# Designing a minibinder for a PAC domain-containing protein

The starting design is an 89-residue helical minibinder that lays its first helix across the target, a PAC domain-containing protein, with support from its second and fourth helices. All structures and binding changes here are a model's predictions, not laboratory observations.

Target: MLENISLEETLVGYYTWNIGQNLIYLDAVAARLREFSAEKAACGIPVEDFIAQIESGSRARVAKAVYNSLTNGVFYDQEYRIQLKSGGFRWLRTTGRVLLDSDQLPIMAMGTVRDVSAGKILLM

Starting design: MDEEERLDLAIALFYFYFGIAVRYAQRSGRRRRSFPPRVFRELRRLARFLKVIGVPDEIFEELPREMLREFGPEGSDLFPLLERLYRRR

This is the structural model for those sequences.
């Protein structure tokens, strides 16, 4: 059996964010977890499309955490639900850090995304 | 999109784009009326998105003062610029 392993078994997706261009690039796992096409993931996705996926009521908290990372260098680590096109939800844990240029200006961010829904079911 | 959802989305977009603009303004090293082009780029992006989602002009009177204080003096300088860009004639 040459192919018993799928991308779902890693459960870790990766992203990079070009802040100046406002384009977020996703690997195959991250794209699947967030329901973006491979074409969009490769071409770059504006941050507002990610914000729109976040469950109402959590958007401000997540955006504020990103702001703190951009200004204070705090490692970003947030859990939130996104609404799936199928009508259900998926719990994501997203981590990241900001890269600065020589003038200490934010130029990129990069990090991971994971499906953490299984742990949330146990709490419900 | 109802009014509550529109406001929720607007607040999140505000933290994202306005926050980035503030970060860029802070790196200019002082308060001043002339800011780098990247500050205005982010403010224009925000103004555009607020218009697209149909945020009413009254939001600039209704934003909590505590929220604006989170952005420090640069936020106080940039907010009137954002409002002008949004209300452009």
């Amino acid at each position: 059996m040459l192919e018993n392993i799928s991308l779902e078994e890693t459960l870790v997706g990766y992203y990079t964010w070009n802040i100046g261009q406002n384009l977020i690039y996703l690997d195959a796992v991250a794209a699947r977890l967030r329901e973006f096409s491979a074409e969009k993931a490769a071409c770059g996705i504006p941050v507002e499309d990610f914000i729109a996926q976040i469950e109402s009521g959590s958007r401000a908290r997540v955006a504020k955490a990103v702001y703190n990372s951009l200004t204070n260098g705090v490692f970003y680590d947030q859990e939130y639900r996104i609404q799936l096109k199928s009508g259900g939800f998926r719990w994501l844990r997203t981590t990241g850090r900001v890269l600065l240029d020589s003038d200490q200006l934010p130029i990129m961010a990069m990090g991971t995304v994971r499906d953490v829904s299984a742990g949330k079911i146990l709490l419900m | 999109m109802d009014e509550e959802e529109r406001l929720d989305l607007a607040i999140a977009l505000f933290y994202f784009y306005f926050g980035i603009a503030v970060r860029y303004a802070q790196r200019s090293g002082r308060r001043r009326r002339s800011f780098p082009p990247r500050v205005f780029r982010e403010l224009r992006r925000l103004a555009r998105f607020l218009k697209v989602i149909g945020v009413p002009d009254e939001i600039f009177e209704e934003l909590p003062r505590e929220m604006l204080r989170e952005f420090g003096p640069e936020g106080s300088d940039l907010f009137p610029l954002l409002e002008r860009l949004y209300r452009r004639r």

Target residues are always marked as such; all others are the binder's. At one end of helix 1, E5 and D8 form salt bridges with target R59. In the middle, F16 rests against target W17, V47, I51, A63 and V66, with Y15 and I20 covering neighbouring surface. Further along, R23, Y24 and R27 meet the target's D103–P106 loop.

## Design 1

What does D8K+F16Y+R38E do to the starting design?

Result: It is expected to hurt badly, and the model cannot place the binder confidently. D8K puts a positive charge where an acid paired with target R59, F16Y adds a hydroxyl to a hydrophobic contact, and R38E reverses a peripheral charge in helix 2. The first two look costly, but none is tested alone.

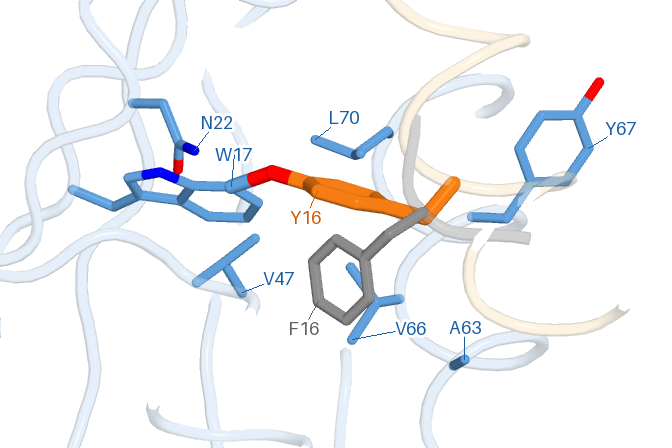
F16Y near target W17, V47, A63 and V66, with the old side chain gray, the new one orange and target residues blue. Each close-up shows one of several predicted models, with close polar atoms joined by dashes; the text goes by what most predictions agree on, which may be fewer bonds.

## Design 2

How does L9Y+A12I+Y15S fare?

Result: Binding is far less likely, by the model, and no reliable pose emerges. L9Y enlarges a residue that only grazed the target, A12I adds bulk against target R59, and Y15S removes the ring lying on target A63 and K64. Crowding and lost packing could both contribute.

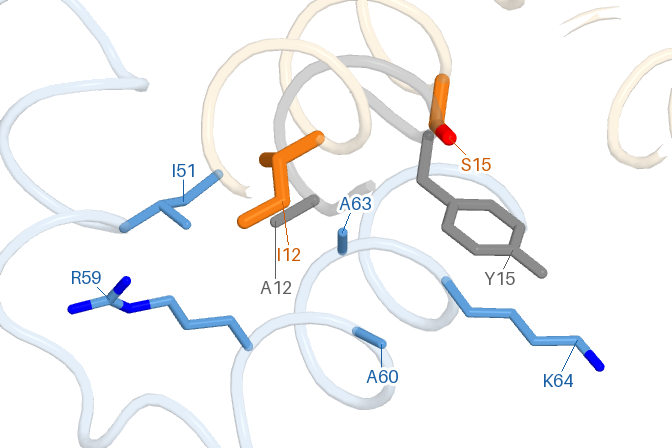
A12I and Y15S near target R59, A63 and K64.

## Design 3

What happens with Y24H?

Result: This edit is expected to hurt. Tyrosine lay against target P106, whereas histidine only brushes target L105, and the distant salt bridge from E5 to target R59 also goes. A smaller, more polar ring probably covers this nonpolar stretch of loop less well.

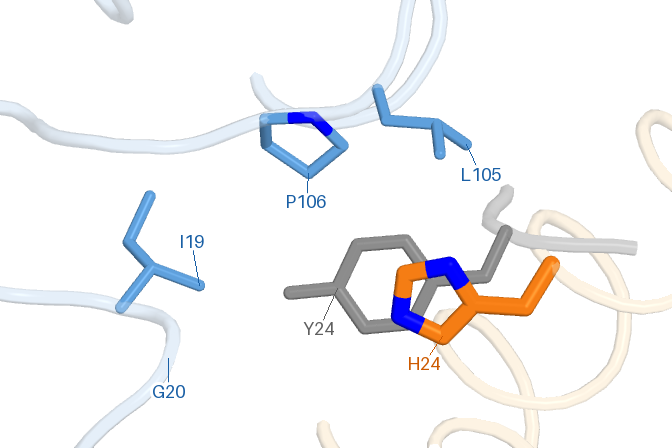
Y24H beside target L105 and P106.

## Design 4

What about the same exchange earlier in helix 1, Y17H?

Result: The model makes this design more likely to bind, and it becomes the best design so far. Histidine keeps the hydrogen bond to target E48 but gives up tyrosine's contacts with target N22, which R45 now leans on. Y24 gains packing on target L105 and a hydrogen bond to the backbone of target P106. The compact ring may suit this polar spot while letting other residues settle closer.

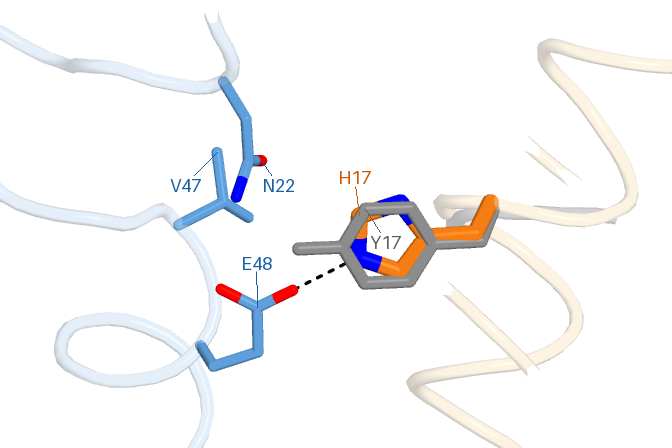
Y17H near target N22 and E48.

## Design 5

With H17 in place, what does E5F+R38F+F49K do?

Result: It is expected to hurt greatly, leaving the pose uncertain. E5F removes the acid that bonded to target S56 and R59. In helix 2, R38F changes the residue against target L105, and F49K replaces the ring against target E48. Lysine could in principle pair with that glutamate, but its effect cannot be separated from the others.

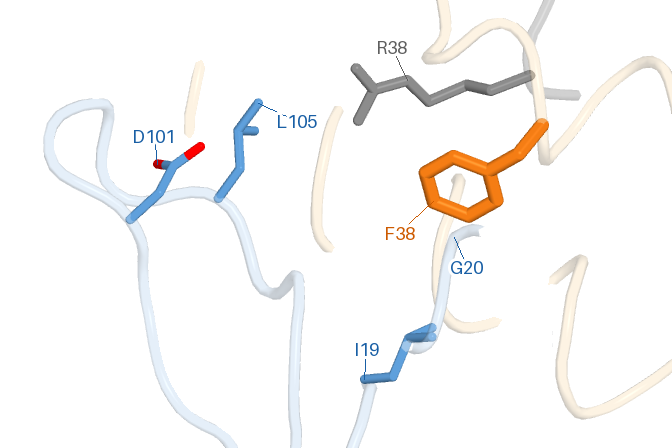
R38F near target D101 and L105.

## Design 6

How does G19F affect helix 1?

Result: By the model, binding becomes much less likely. The new ring packs against target Y67, which glycine hardly reached. However, I20 leaves target W17, and R23 and Y24 lose hydrogen bonds to the backbone of target L70 and P106, respectively. The added bulk may wedge the helix away.

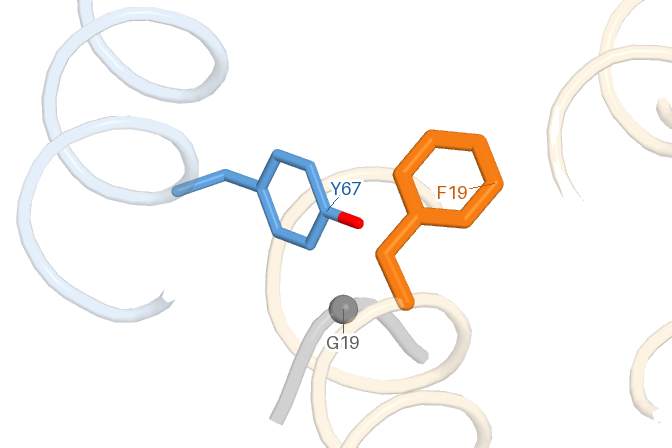
G19F beside target Y67.

## Design 7

What follows from Y15V?

Result: The edit is expected to hurt. Valine still touches target K64 but no longer reaches target A63, and I20 slips off target W17. A broad ring seems to seat the binder on this target helix better than a short side chain does.

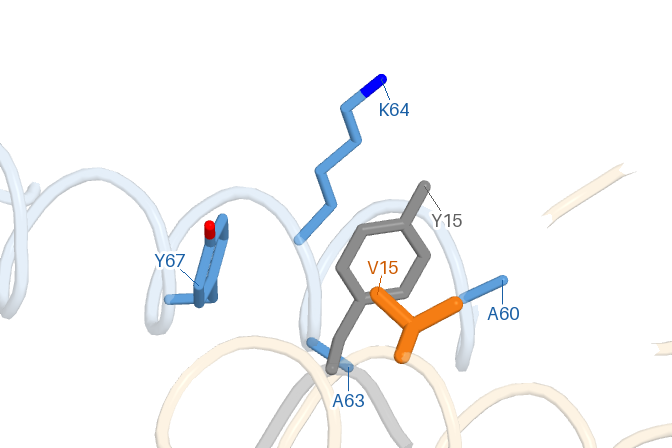
Y15V near target A63, K64 and Y67.

## Design 8

What does A12R bring?

Result: This design is far less likely to bind, by the model, which finds no convincing placement. Alanine sat directly against target R59. Arginine probably lacks room there and would also bring like charges together.

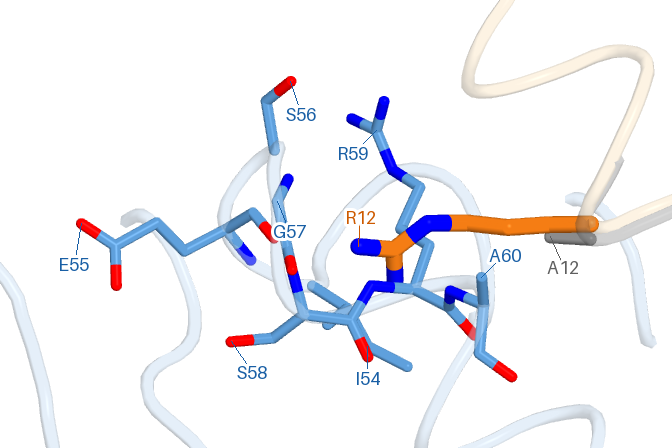
A12R, with the variant laid onto the earlier design's pose, near target S56, R59 and A60.

## Design 9

How does helix 2 respond to F49L?

Result: Predicted binding is about the same, and the edit is not kept. Leucine packs on target E48 as phenylalanine did, so an aromatic ring seems unnecessary. H17 loses its hydrogen bond to target E48 at little apparent cost.

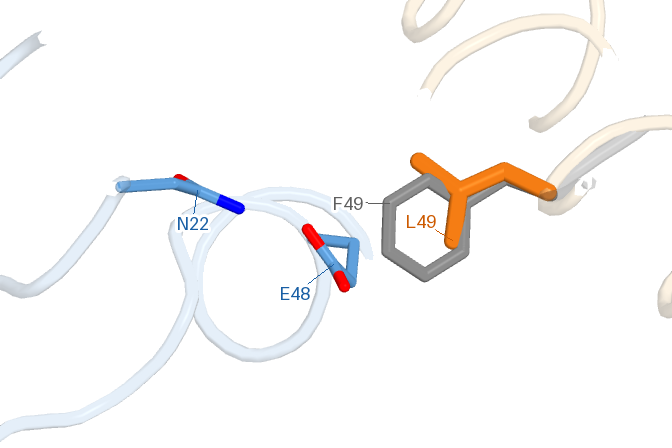
F49L near target N22 and E48.

## Design 10

What comes of D8E?

Result: It is expected to help, and the best design so far now carries Y17H+D8E. Glutamate gives up aspartate's salt bridge with target R59, but hydrogen-bonds to target S56 and extends the backbone bonding from target G57 to target S58 and R59. The longer acid probably reaches more of the backbone NH groups where this target loop turns into a helix.

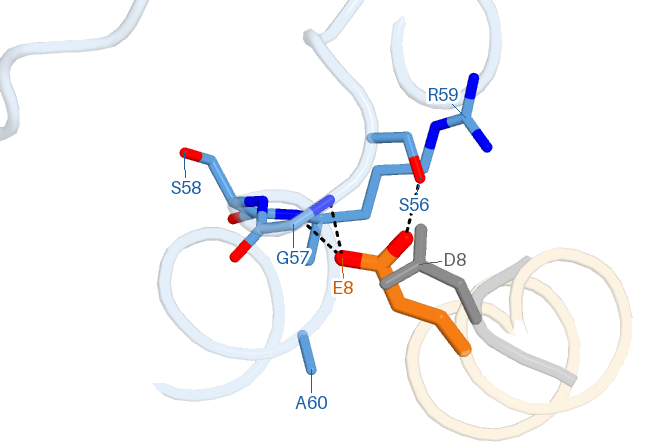
D8E beside target S56, G57, S58 and R59.

## Design 11

What is the effect of I11W?

Result: The model rates binding as much less likely. Tryptophan, like isoleucine, only skims target A60. Further along, Y24 loses its hold on target P106, and R23 its bond to the backbone of target L70. The local contacts do not explain these distant losses.

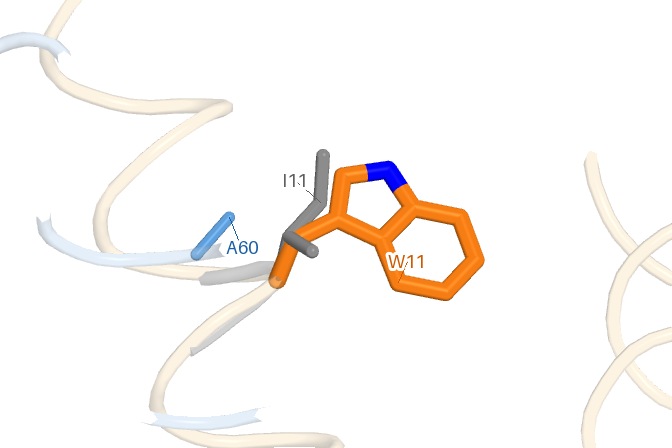
I11W beside target A60.

## Design 12

How does Y24N compare?

Result: It is expected to hurt severely. Asparagine loses the packing and backbone hydrogen bond at target P106 and scarcely meets target L105. Together with Y24H, this suggests that the loop favors a large aromatic side chain over smaller polar ones.

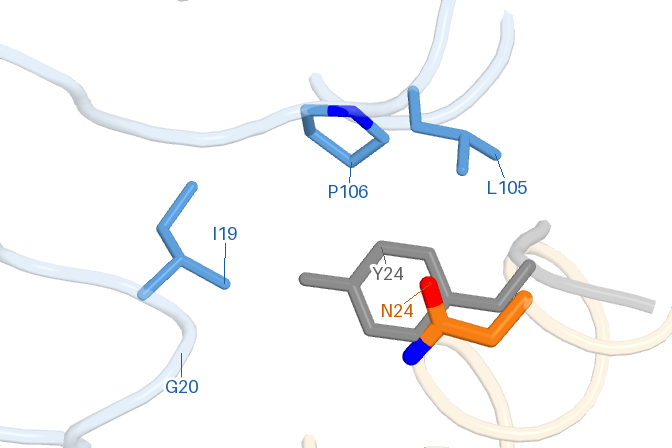
Y24N near target L105 and P106.

## Design 13

What happens with L13N+R27F+R45K?

Result: Binding is far less likely, by the model. N13 is as marginal a contact as leucine was. F27 trades a hydrogen bond to the backbone of target D103 for wider packing on that loop, while K45 keeps the bond to the backbone of target G20 but leaves target N22. The central F16 also loses target I51 and A63, which may matter most, though no single edit can be blamed.

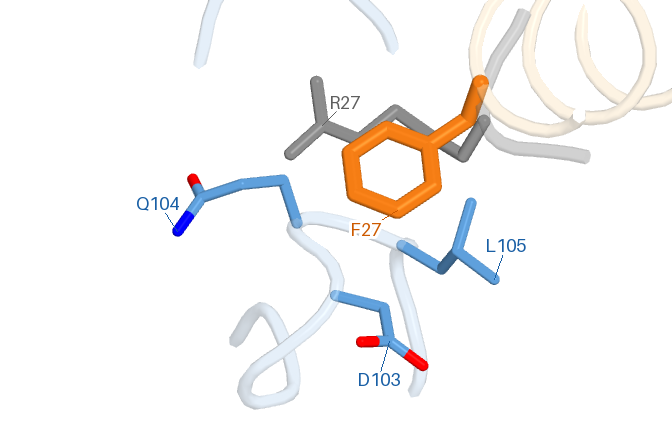
R27F beside target D103, Q104 and L105.

## Design 14

What does E8D+L9F+R27A do?

Result: The combination is expected to help and becomes the best design so far, with H17 retained. The restored aspartate bonds to the backbone of target G57, R59 and A60. F9 extends leucine's contact with target I51 to target A52 and R59. A27 still touches target L105 but loses arginine's bond to target D103. The broader packing of F9 is a plausible source of the gain, but the edits are not tested separately.

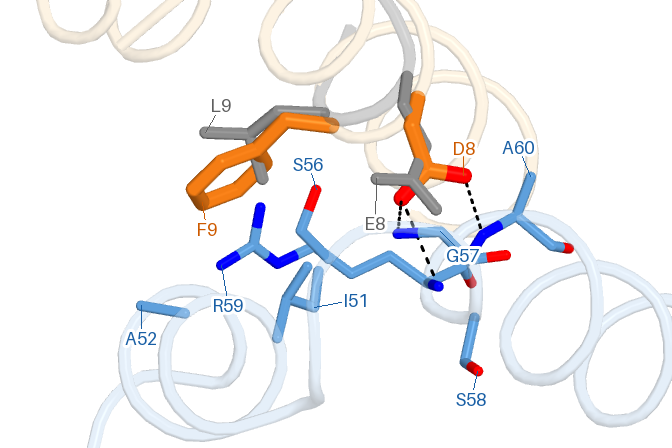
E8D and L9F near target I51, A52, G57 and R59.

## Design 15

What does F71L change in helix 4?

Result: This edit is expected to hurt a great deal. Leucine lies against target T71 instead of target Y67, and far away D8 loses its backbone bonds to target G57 and R59. The contact between the two aromatic rings may help hold the whole binder in position.

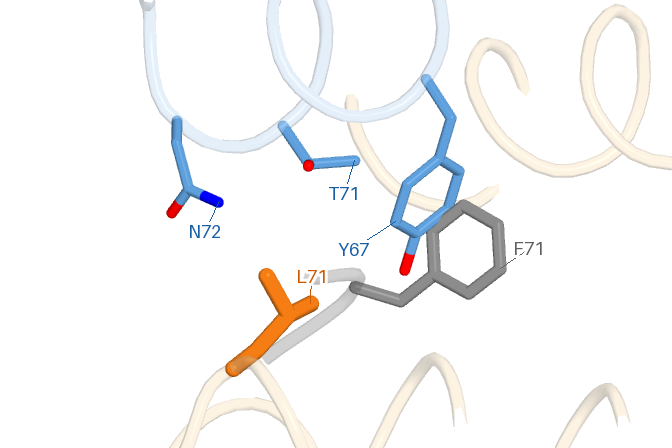
F71L, with the old binder laid onto the new pose, near target Y67 and T71.

## Design 16

How does R23A fare?

Result: The design is less likely to bind, by the model. Alanine keeps contact with target P106 but loses the packing on target T71 and the hydrogen bonds to the backbone of target L70 and Q104. Arginine's length and hydrogen-bond donors apparently let it bridge the target's helix and loop.

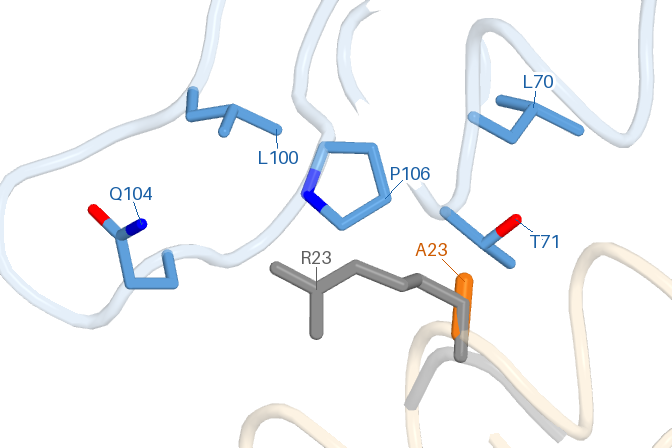
R23A near target L70, T71, Q104 and P106.

## Design 17

What about A12K?

Result: It is expected to hurt badly, with no trustworthy pose. Lysine replaces the methyl group against target R59 with a long, charged chain. Every larger residue tried here loses the pose, although isoleucine came with other edits. Limited room is the likely common cause, with repulsion adding to it for lysine and arginine.

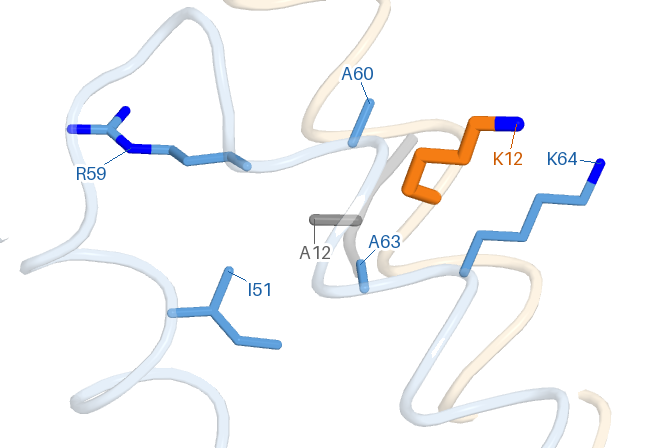
A12K near target I51, R59 and A60.

## The best design overall

Design 14 is the best overall and is far more likely to bind than the starting design, by the model, with a confidently predicted interface. Its net edits are L9F+Y17H+R27A.

Final design: MDEEERLDFAIALFYFHFGIAVRYAQASGRRRRSFPPRVFRELRRLARFLKVIGVPDEIFEELPREMLREFGPEGSDLFPLLERLYRRR

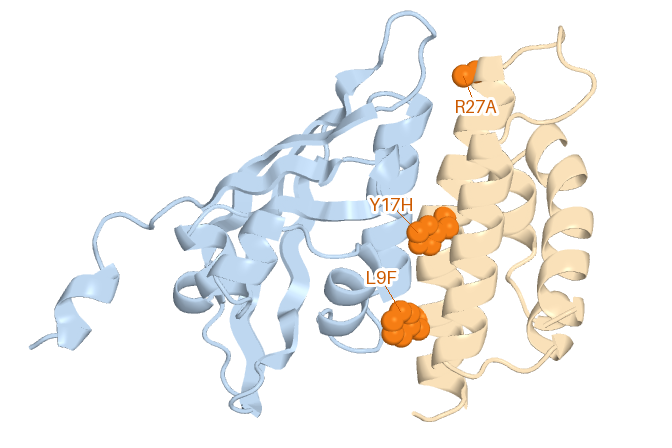
The final complex, with the target pale blue, the binder pale orange and side chains that differ from the start as orange spheres.

## What this target wants

The predictions favor a helix with a hydrophobic centre and polar anchors on either side. F16 and I20 cover the patch around target W17, flanked by aromatic rings: Y15 on target A63 and K64, Y24 on target L105 and P106, and F71 on target Y67. F9 near target I51 also appears welcome.

At one end, the predictions favor an acid at position 8 for the target's G57–A60 backbone, with E5 pairing with target R59. At the other, they favor R23 reaching the backbone of target L70 and Q104. Histidine is preferred to tyrosine at position 17, while position 49 accepts leucine or phenylalanine and position 27 can be alanine.

They argue against bulk at positions 11, 12 and 19, long positive side chains facing target R59, and shrinking Y15, R23, Y24 or F71.